The starting design was a nanobody (VHH) directed at an HTH HARE-type domain-containing protein from Bacteroidota. All structures and binding effects described here were computed, and none was measured.

Target sequence: MLNKLTLHEAIIEVLESKPGKKATTQEIASEINSKKLYIRKDKQQLPAYQVMMRTKLAKGRYHHLFDFMEPDIVKLKNIYTLK

Starting nanobody: QVQLQESGGGLVMTGGSLRLSCAVSGRISSRAYLAWFRQAPGKEREFVSGMSWSDGSSYSADSVKDRFTISRDKTKNTVYLQMNSLKPEDTAVYYCAAVYAITADYIGKAEGYDYWGQGTQVTVSS

Predicted complex (target, then binder):
């Protein structure tokens, strides 16, 4: 399989390791691309606007996971953590 | 990505027991959460029991917590639901669900889960 992770799962992986669990959409896209955490079917680089669309928009589907702080910062909400 | 396949449903008398299985194919994240939901005819899907994949900690709906136990076998990539003291109101299609990571306030909500099995019917007769 080309992708072990969906896009929102890849965003979670990036943000978990960041100070304050936040980063800009560009930083997130760049890390996803460099680490190949998620590869588009057309194999083009993931652009920052797709990170924004997934976290801020998508009909609110992922608002339980992410806060979006204008203009371009995504913060990961508290994931249920073991022990 | 994962695929889920339930089995073990069937017809059982009131007071009886069943054990449901959910075979998981694909890689399971260390932070993954897995759950059983159920849906009776004409009703909304409701949370039954869920657990963390890595350490096995679990949470069950109040209506079943004394009768149903969720567990998993990491070597078989399988989650179980042991259902004891079954009642007619437990009659439903039971679904296995999974998600890569979840927030605590979504553990009991179907919206918190990305992967679903096809369901297995449990019928409890009097």
């Amino acid at each position: 399989m080309l992708n072990k992770l969906t896009l929102h799962e890849a965003i979670i992986e990036v943000l978990e390791s960041k100070p304050g669990k936040k980063a800009t959409t560009q930083e997130i896209a760049s890390e996803i691309n460099s680490k190949k955490l998620y590869i588009r079917k057309d194999k083009q680089q993931l652009p920052a606007y797709q990170v924004m669309m997934r976290t801020k928009l998508a009909k609110g589907r992922y608002h339980h996971l992410f806060d979006f702080m204008e203009p371009d910062i995504v913060k990961l909400k508290n994931i249920y953590t073991l022990k | 990505q994962v695929q889920l396949q339930e089995s073990g449903g069937g017809l059982v008398m009131t007071g009886g027991s069943l054990r449901l299985s959910c075979a998981v194919s694909g890689r399971i994240s260390s932070r993954a959460y897995l759950a059983w939901f159920r849906q009776a005819p004409g009703k909304e899907r409701e949370f039954v029991s869920g657990m963390s994949w890595s350490d096995g900690s679990s949470y069950s709906a109040d209506s079943v917590k004394d009768r149903f136990t969720i567990s998993r076998d990491k070597t078989k990539n399988t989650v179980y639901l042991q259902m004891n003291s079954l009642k007619p109101e437990d009659t439903a299609v039971y679904y296995c669900a999974a998600v890569y990571a979840i927030t605590a306030d979504y553990i009991g909500k179907a919206e918190g889960y990305d992967y679903w099995g096809q369901g297995t019917q449990v019928t409890v007769s009097s």

Residues are numbered sequentially along each chain, not by an antibody scheme. The nanobody leaned mostly on CDR3, where Tyr100 lay against the target's Leu5, Glu9, Ile12 and Glu13, and Ile102 paired backbone to backbone with target Tyr80. Nanobody Asp114 formed a salt bridge with target Arg61, while CDR1 and CDR2 reached the target's Glu13, Tyr80 and Leu82. Each mutant was compared with the working design, the best one up to that point.

## Mutant 1: Gly112Ala

Gly112, in CDR3, only grazed target His64. When Gly112Ala was introduced, the predicted complex was about as tight as before. Alanine made the same faint contact, so its methyl group apparently fitted without adding anything. The starting design was kept.

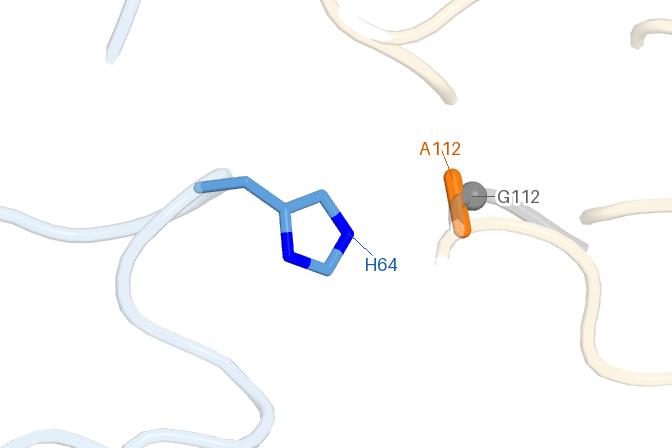
Gly112Ala beside target His64, with the old side chain in gray, the new one in orange and target residues in blue. The close-ups each come from a single predicted structure, whose polar contacts are dashed; the discussion ignores those that don't recur across predictions.

## Mutant 2: Ser52Ile

Ser52, in CDR2, rested against target Leu82. Checked in silico, Ser52Ile looked like an upgrade and became the working design. Isoleucine settled against target Tyr80 and Thr81, probably covering that loop better than a small polar residue could. Nanobody Arg31 also gained a salt bridge to target Glu16, although Asp55, Tyr100 and Thr103 each gave up some packing.

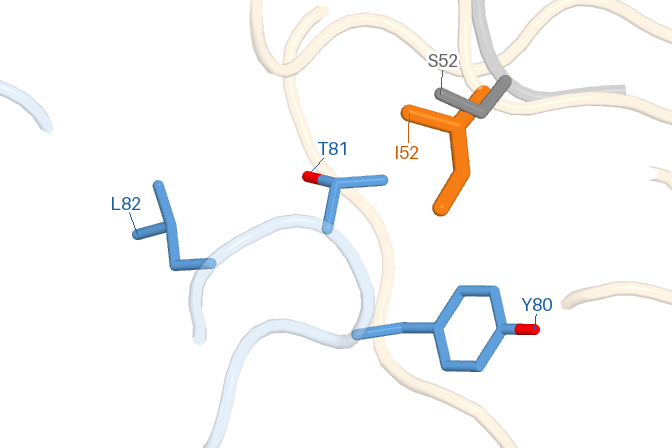
Ser52Ile with target Tyr80, Thr81 and Leu82.

## Mutant 3: Ala104Tyr

Ala104, in CDR3, lay against target Tyr80. For the Ala104Tyr variant, predicted affinity fell, and alanine stayed. Tyrosine touched the same residue and found no new partner. The contacts did not explain the loss, though a rigid ring may have been awkward to accommodate.

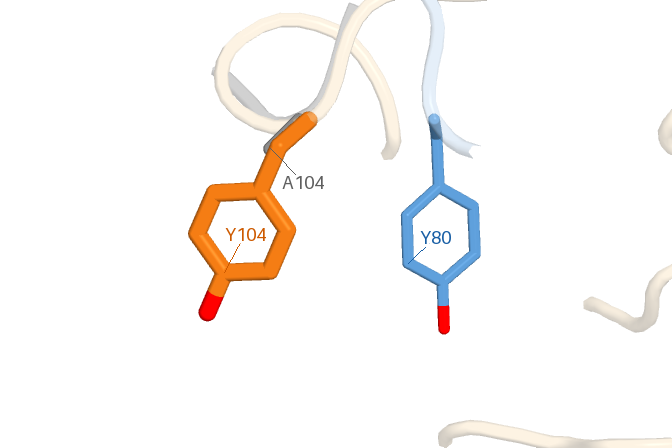
Ala104Tyr beside target Tyr80.

## Mutant 4: Gly112His

The nanobody's Gly112 still just brushed target His64. With Gly112His, the modelled complex was far weaker, and the mutant was dropped. No reliable binding arrangement emerged. Since alanine had been tolerated, the position probably lacked room for a ring.

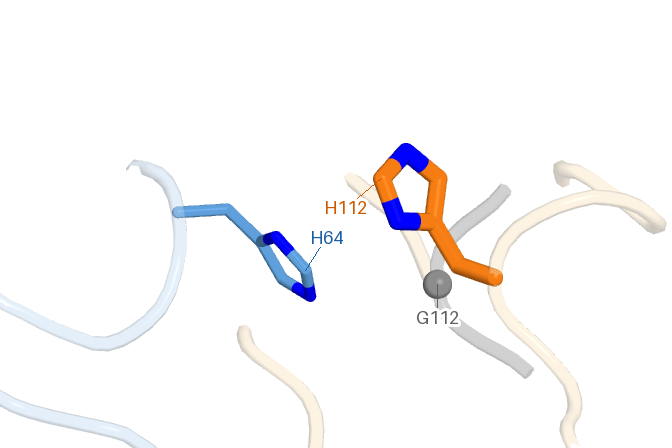
Gly112His near target His64.

## Mutant 5: Tyr100Phe, Thr103Pro, Tyr106Arg, Glu111Gly

In CDR3, Tyr100 hydrogen-bonded to target Glu13, Tyr106 leaned on target His64, and Thr103 and Glu111 made only glancing contacts. In silico, this set looked like a large downgrade and was discarded. The nanobody could not be placed with confidence. Phenylalanine lacks the hydroxyl that likely held Glu13, but no single mutation could be blamed.

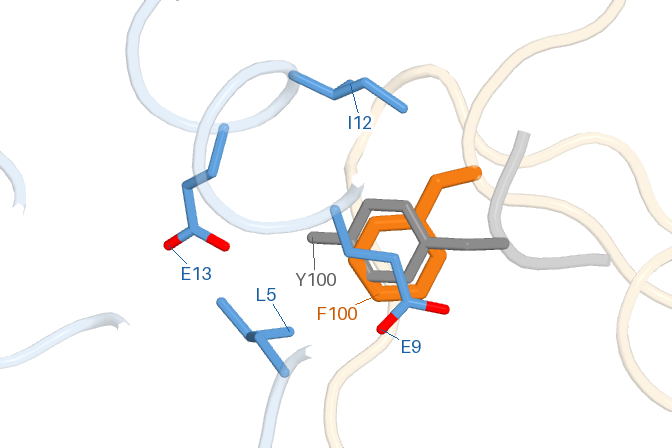
Tyr100Phe with target Leu5, Glu9, Ile12 and Glu13.

## Mutant 6: Arg31Thr, Tyr33His, Tyr100Pro, Asp114Leu

Nanobody Arg31, Tyr33, Tyr100 and Asp114 engaged target Glu16, Tyr80, Glu13 and His8, respectively. For this variant, predicted affinity fell steeply, and the working design stood. The model found no convincing complex, plausibly because a salt bridge, hydrogen bonds and aromatic packing were disturbed together.

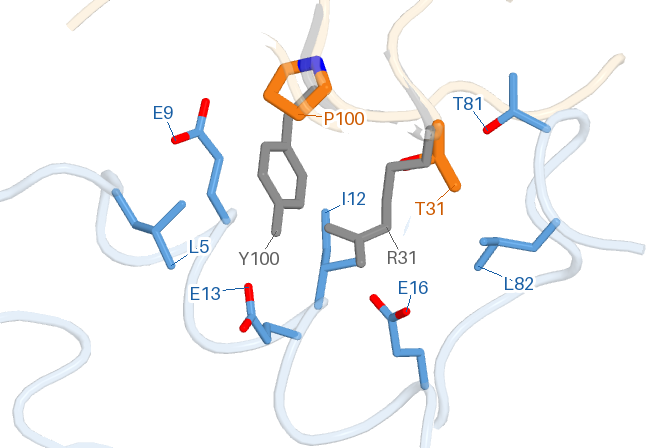
Arg31Thr and Tyr100Pro, laid onto the earlier design's pose, with target residues including Glu9, Glu13, Glu16 and Thr81.

## Mutant 7: Ala104Lys

Nanobody Ala104 still sat against target Tyr80. When Ala104Lys was introduced, the predicted complex was tighter, and lysine was carried forward. It touched Tyr80 too and formed no salt bridge, so the contacts left the gain unexplained. A flexible chain with a positive tip may have suited the aromatic ring better than either alanine or tyrosine.

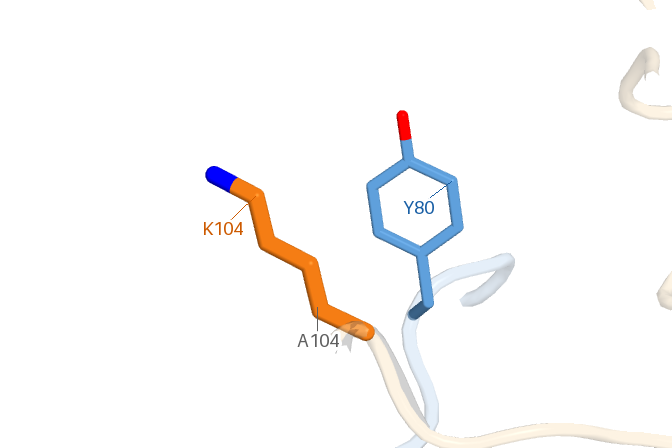
Ala104Lys beside target Tyr80.

## Mutant 8: Glu111Trp

Glu111, in CDR3, had no lasting contact with the target. Checked in silico, Glu111Trp looked like a major downgrade and was set aside. Tryptophan reached target His64, but nanobody Arg31 lost its salt bridge to target Glu16 and its contact with Leu82. In this background, fitting the large ring may have strained the far side of the interface.

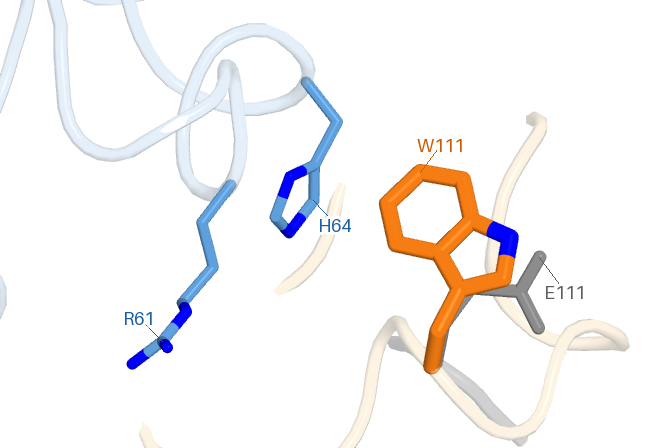
Glu111Trp with target Arg61 and His64.

## Mutant 9: Arg31Leu, Ile52Gln, Thr103Ser, Asp114Arg

Nanobody Arg31 paired with target Glu13 and Glu16, Ile52 covered Tyr80 and Thr81, Thr103 skimmed the same loop, and Asp114 hydrogen-bonded to His8. Predicted affinity for this variant dropped sharply, and it was rejected. No dependable pose was found. Lost salt bridges and a charge reversal near target Arg61 were plausible causes, though neither was isolated.

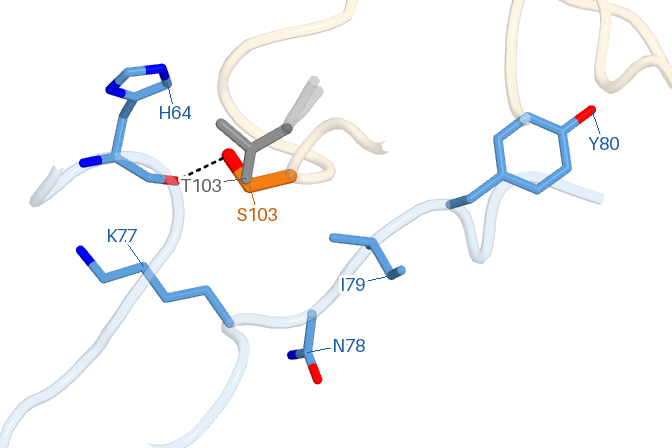
Thr103Ser with target His64 and the loop from Lys77 to Tyr80.

## Mutant 10: Leu34Met

Leu34, in CDR1, made no persistent target contact. With Leu34Met, the modelled complex was essentially no different, and leucine remained. Methionine also stayed clear of the target, so this swap between hydrophobic residues probably went unfelt at the interface.

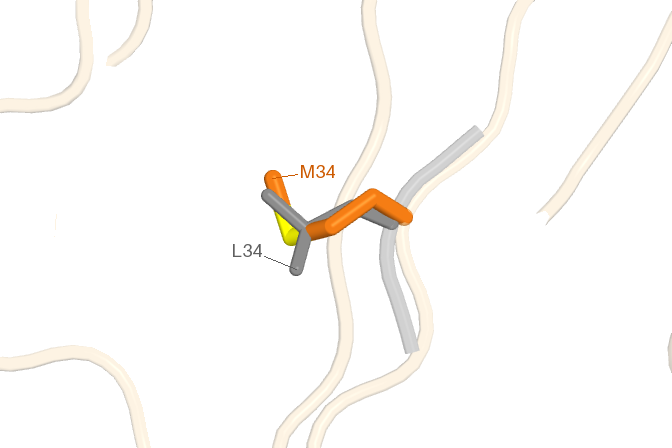
Leu34Met, with no target residue close enough to be drawn.

## Mutant 11: Ala32Arg, Ile102Thr, Lys104Arg, Tyr106Arg

Nanobody Ala32 grazed target Thr81, Ile102 and Lys104 engaged Tyr80, and Tyr106 met His64. In silico, the combination looked like a severe downgrade and was not kept. The other positions held their partners and Arg32 gained a salt bridge to target Glu16, but the nanobody shifted. Its Arg31 lost bonds to Glu16 and Thr81, and its Gln1 let go of target Lys4. The new salt bridge seemed merely to replace an existing one.

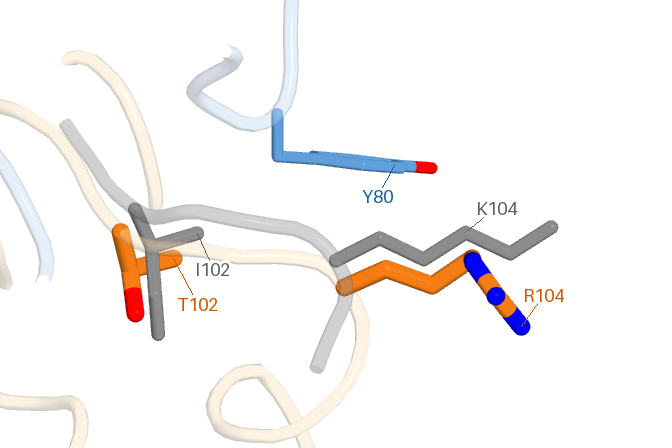
Ile102Thr and Lys104Arg beside target Tyr80.

## Mutant 12: Thr103Gln

Thr103, in CDR3, lightly touched target His64 and the loop from Lys77 to Tyr80. For the Thr103Gln variant, predicted affinity fell a long way, so threonine stayed. Glutamine hydrogen-bonded to the backbone of target Asn78, and nanobody Ile102 gained packing against Tyr80, but Arg31 and Ile52 both lost hold of target Thr81. The longer side chain may have pushed the loops out of alignment.

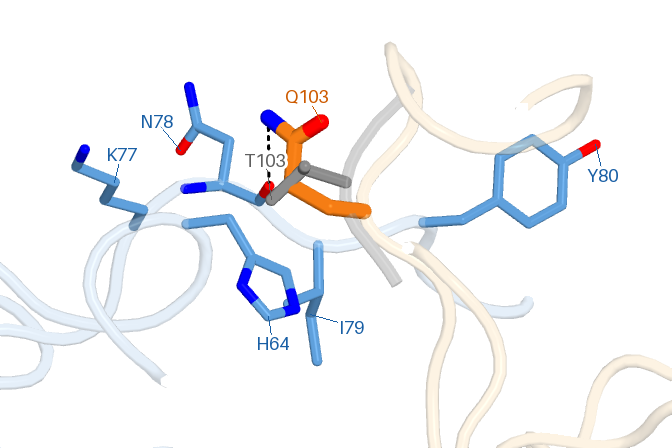
Thr103Gln with target His64, Asn78, Ile79 and Tyr80.

## Mutant 13: Ala32His, Thr103Pro, Glu111Trp, Gly112Ala

Nanobody Ala32 brushed target Thr81, Thr103 and Gly112 brushed His64, and Glu111 had no stable partner. When these mutations were introduced, the predicted complex was tighter, and all four entered the working design. Pro103 nestled against target His64 and Ile79, while Trp111 lay on His64 and made a backbone hydrogen bond with Arg61. His32 and Ala112 remained marginal contacts.

Trp111 alone had been strongly unfavorable and Ala112 neutral in an earlier background, so the credit belonged to the set. Proline may have shaped CDR3 to accommodate the tryptophan.

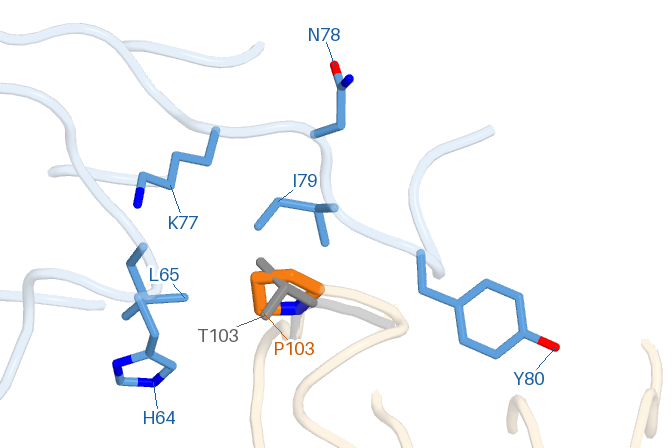
Thr103Pro with target residues including His64, Leu65 and Ile79.

## Mutant 14: Asp114Glu

Asp114, in CDR3, hydrogen-bonded to target His8 and formed a salt bridge with Arg61, despite sitting near the like-charged Glu9. Checked in silico, Asp114Glu looked like a large downgrade, and aspartate was retained. Glutamate kept the His8 bond but missed Arg61. Nanobody Trp111 also lost its bond to Arg61, and Gln1 left target Lys4 and Thr6, although Arg31 regained Glu13. The charge was unchanged, so the extra length was the likely problem.

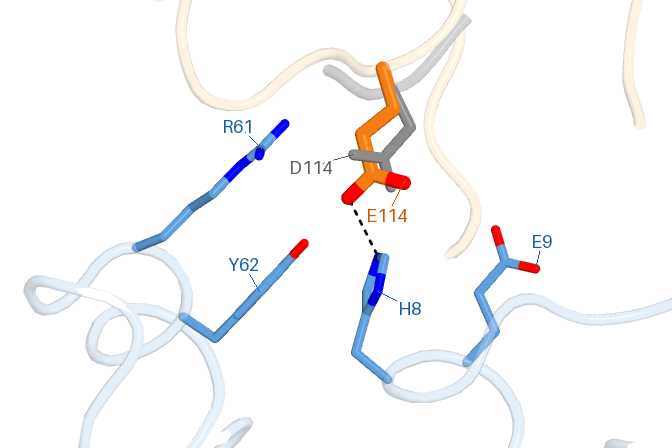
Asp114Glu with target His8, Glu9, Arg61 and Tyr62.

## Mutant 15: Tyr33Phe, Ile52Ser, Pro103Val, Trp111Glu

Nanobody Tyr33 and Ile52 covered target Tyr80 and Thr81, while Pro103 and Trp111 flanked His64. Predicted affinity for this variant was far lower, and it was abandoned. Val103 reached target Leu65 and Ile79, but Phe33 lost steady contact, and Ser52 and Glu111 hardly met the target. Thinner packing on both patches probably contributed.

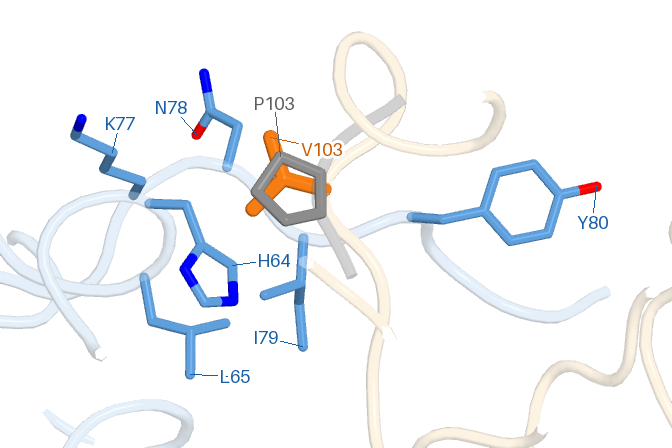
Pro103Val with target residues including His64, Leu65 and Ile79.

## Mutant 16: Asp114Tyr

The nanobody's Asp114 still linked target His8 and Arg61. With Asp114Tyr, the modelled complex was much weaker, and the working design was unchanged. Tyrosine lay against target Thr6 and His8 but made neither polar bond, and nanobody Gln1 lost Thr6. Escaping repulsion from Glu9 apparently did not make up for losing a short, well-placed carboxylate.

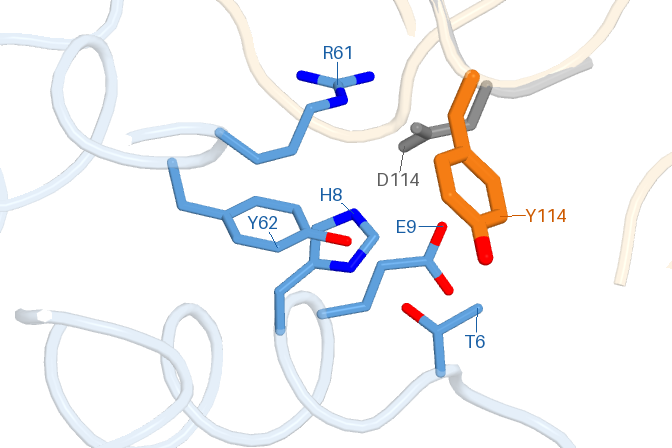
Asp114Tyr with target Thr6, His8, Glu9 and Arg61.

## Mutant 17: His32Pro, Tyr33Phe, Lys104Arg, Ala112Gly

Nanobody Tyr33 and Lys104 rested on target Tyr80, while His32 skimmed Thr81 and Ala112 skimmed Arg61 and His64. In silico, this looked like a substantial downgrade and was not adopted. Phe33 made a backbone hydrogen bond with Tyr80 but left Thr81, and Arg104 scarcely reached Tyr80. Nanobody Arg31 lost its Thr81 bond while regaining Glu13, and Gln1 released target Lys4 and Thr6. Proline may have bent CDR1, though its effect was not isolated.

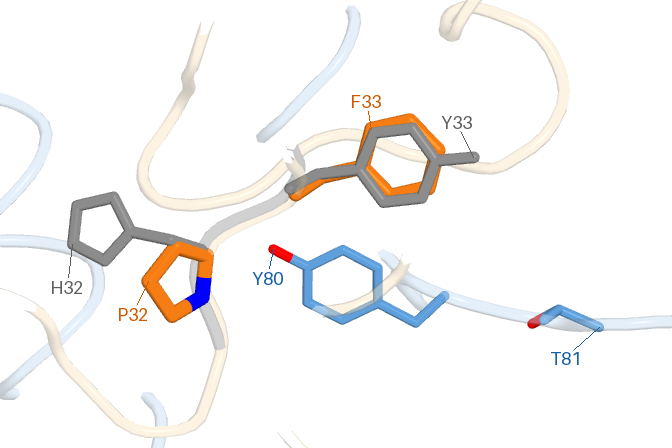
Tyr33Phe and His32Pro with target Tyr80 and Thr81.

## Mutant 18: Arg31His

Arg31, in CDR1, formed a salt bridge with target Glu16 and a backbone hydrogen bond with Thr81. For the Arg31His variant, predicted affinity stayed about level, and arginine was kept. Histidine preserved the Thr81 bond and touched target Leu82, while the salt bridge disappeared and nanobody Ala101 lost target Ile79. The salt bridge therefore seemed replaceable.

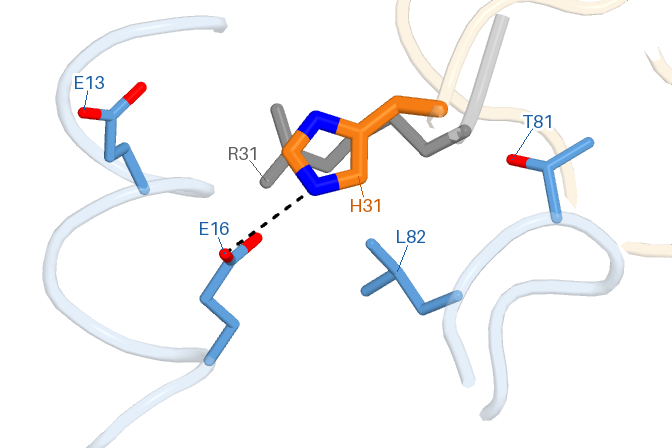
Arg31His with target Glu13, Glu16, Thr81 and Leu82.

## What the predictions favor

The best design was mutant 13, carrying Ala32His, Ser52Ile, Thr103Pro, Ala104Lys, Glu111Trp and Gly112Ala. It was predicted to bind far better than the starting nanobody, with a confidently modelled interface.

Final nanobody: QVQLQESGGGLVMTGGSLRLSCAVSGRISSRHYLAWFRQAPGKEREFVSGMIWSDGSSYSADSVKDRFTISRDKTKNTVYLQMNSLKPEDTAVYYCAAVYAIPKDYIGKAWAYDYWGQGTQVTVSS

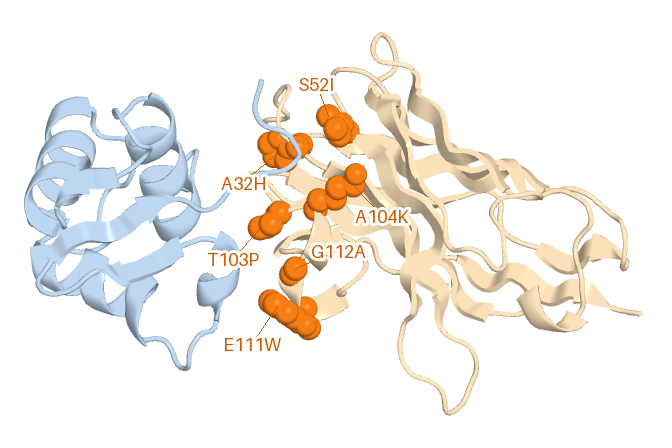
The whole final complex, with the target in pale blue, the nanobody in pale orange and side chains that differ from the start as orange spheres.

Around the target's Tyr80 and Thr81, the predictions favored hydrophobic cover from nanobody Ile52 and Tyr33, a flexible lysine at 104, and backbone bonds from positions 102 and 31. Arginine and histidine both served at 31. Target His64 was best met by Pro103 and Trp111, introduced together with His32 and Ala112, alongside Tyr106. Target His8 and Arg61 called for the short acidic Asp114. Tyr100 covered target Leu5, Glu9 and Ile12 and bonded to Glu13, although it was never changed alone.

The predictions argued against a ring at nanobody position 104 or 112, glutamine at 103, longer side chains at 114, and tryptophan at 111 on its own. Above all, they disfavored new contacts that came at the cost of the existing hold on the target's Tyr80 and Thr81 loop.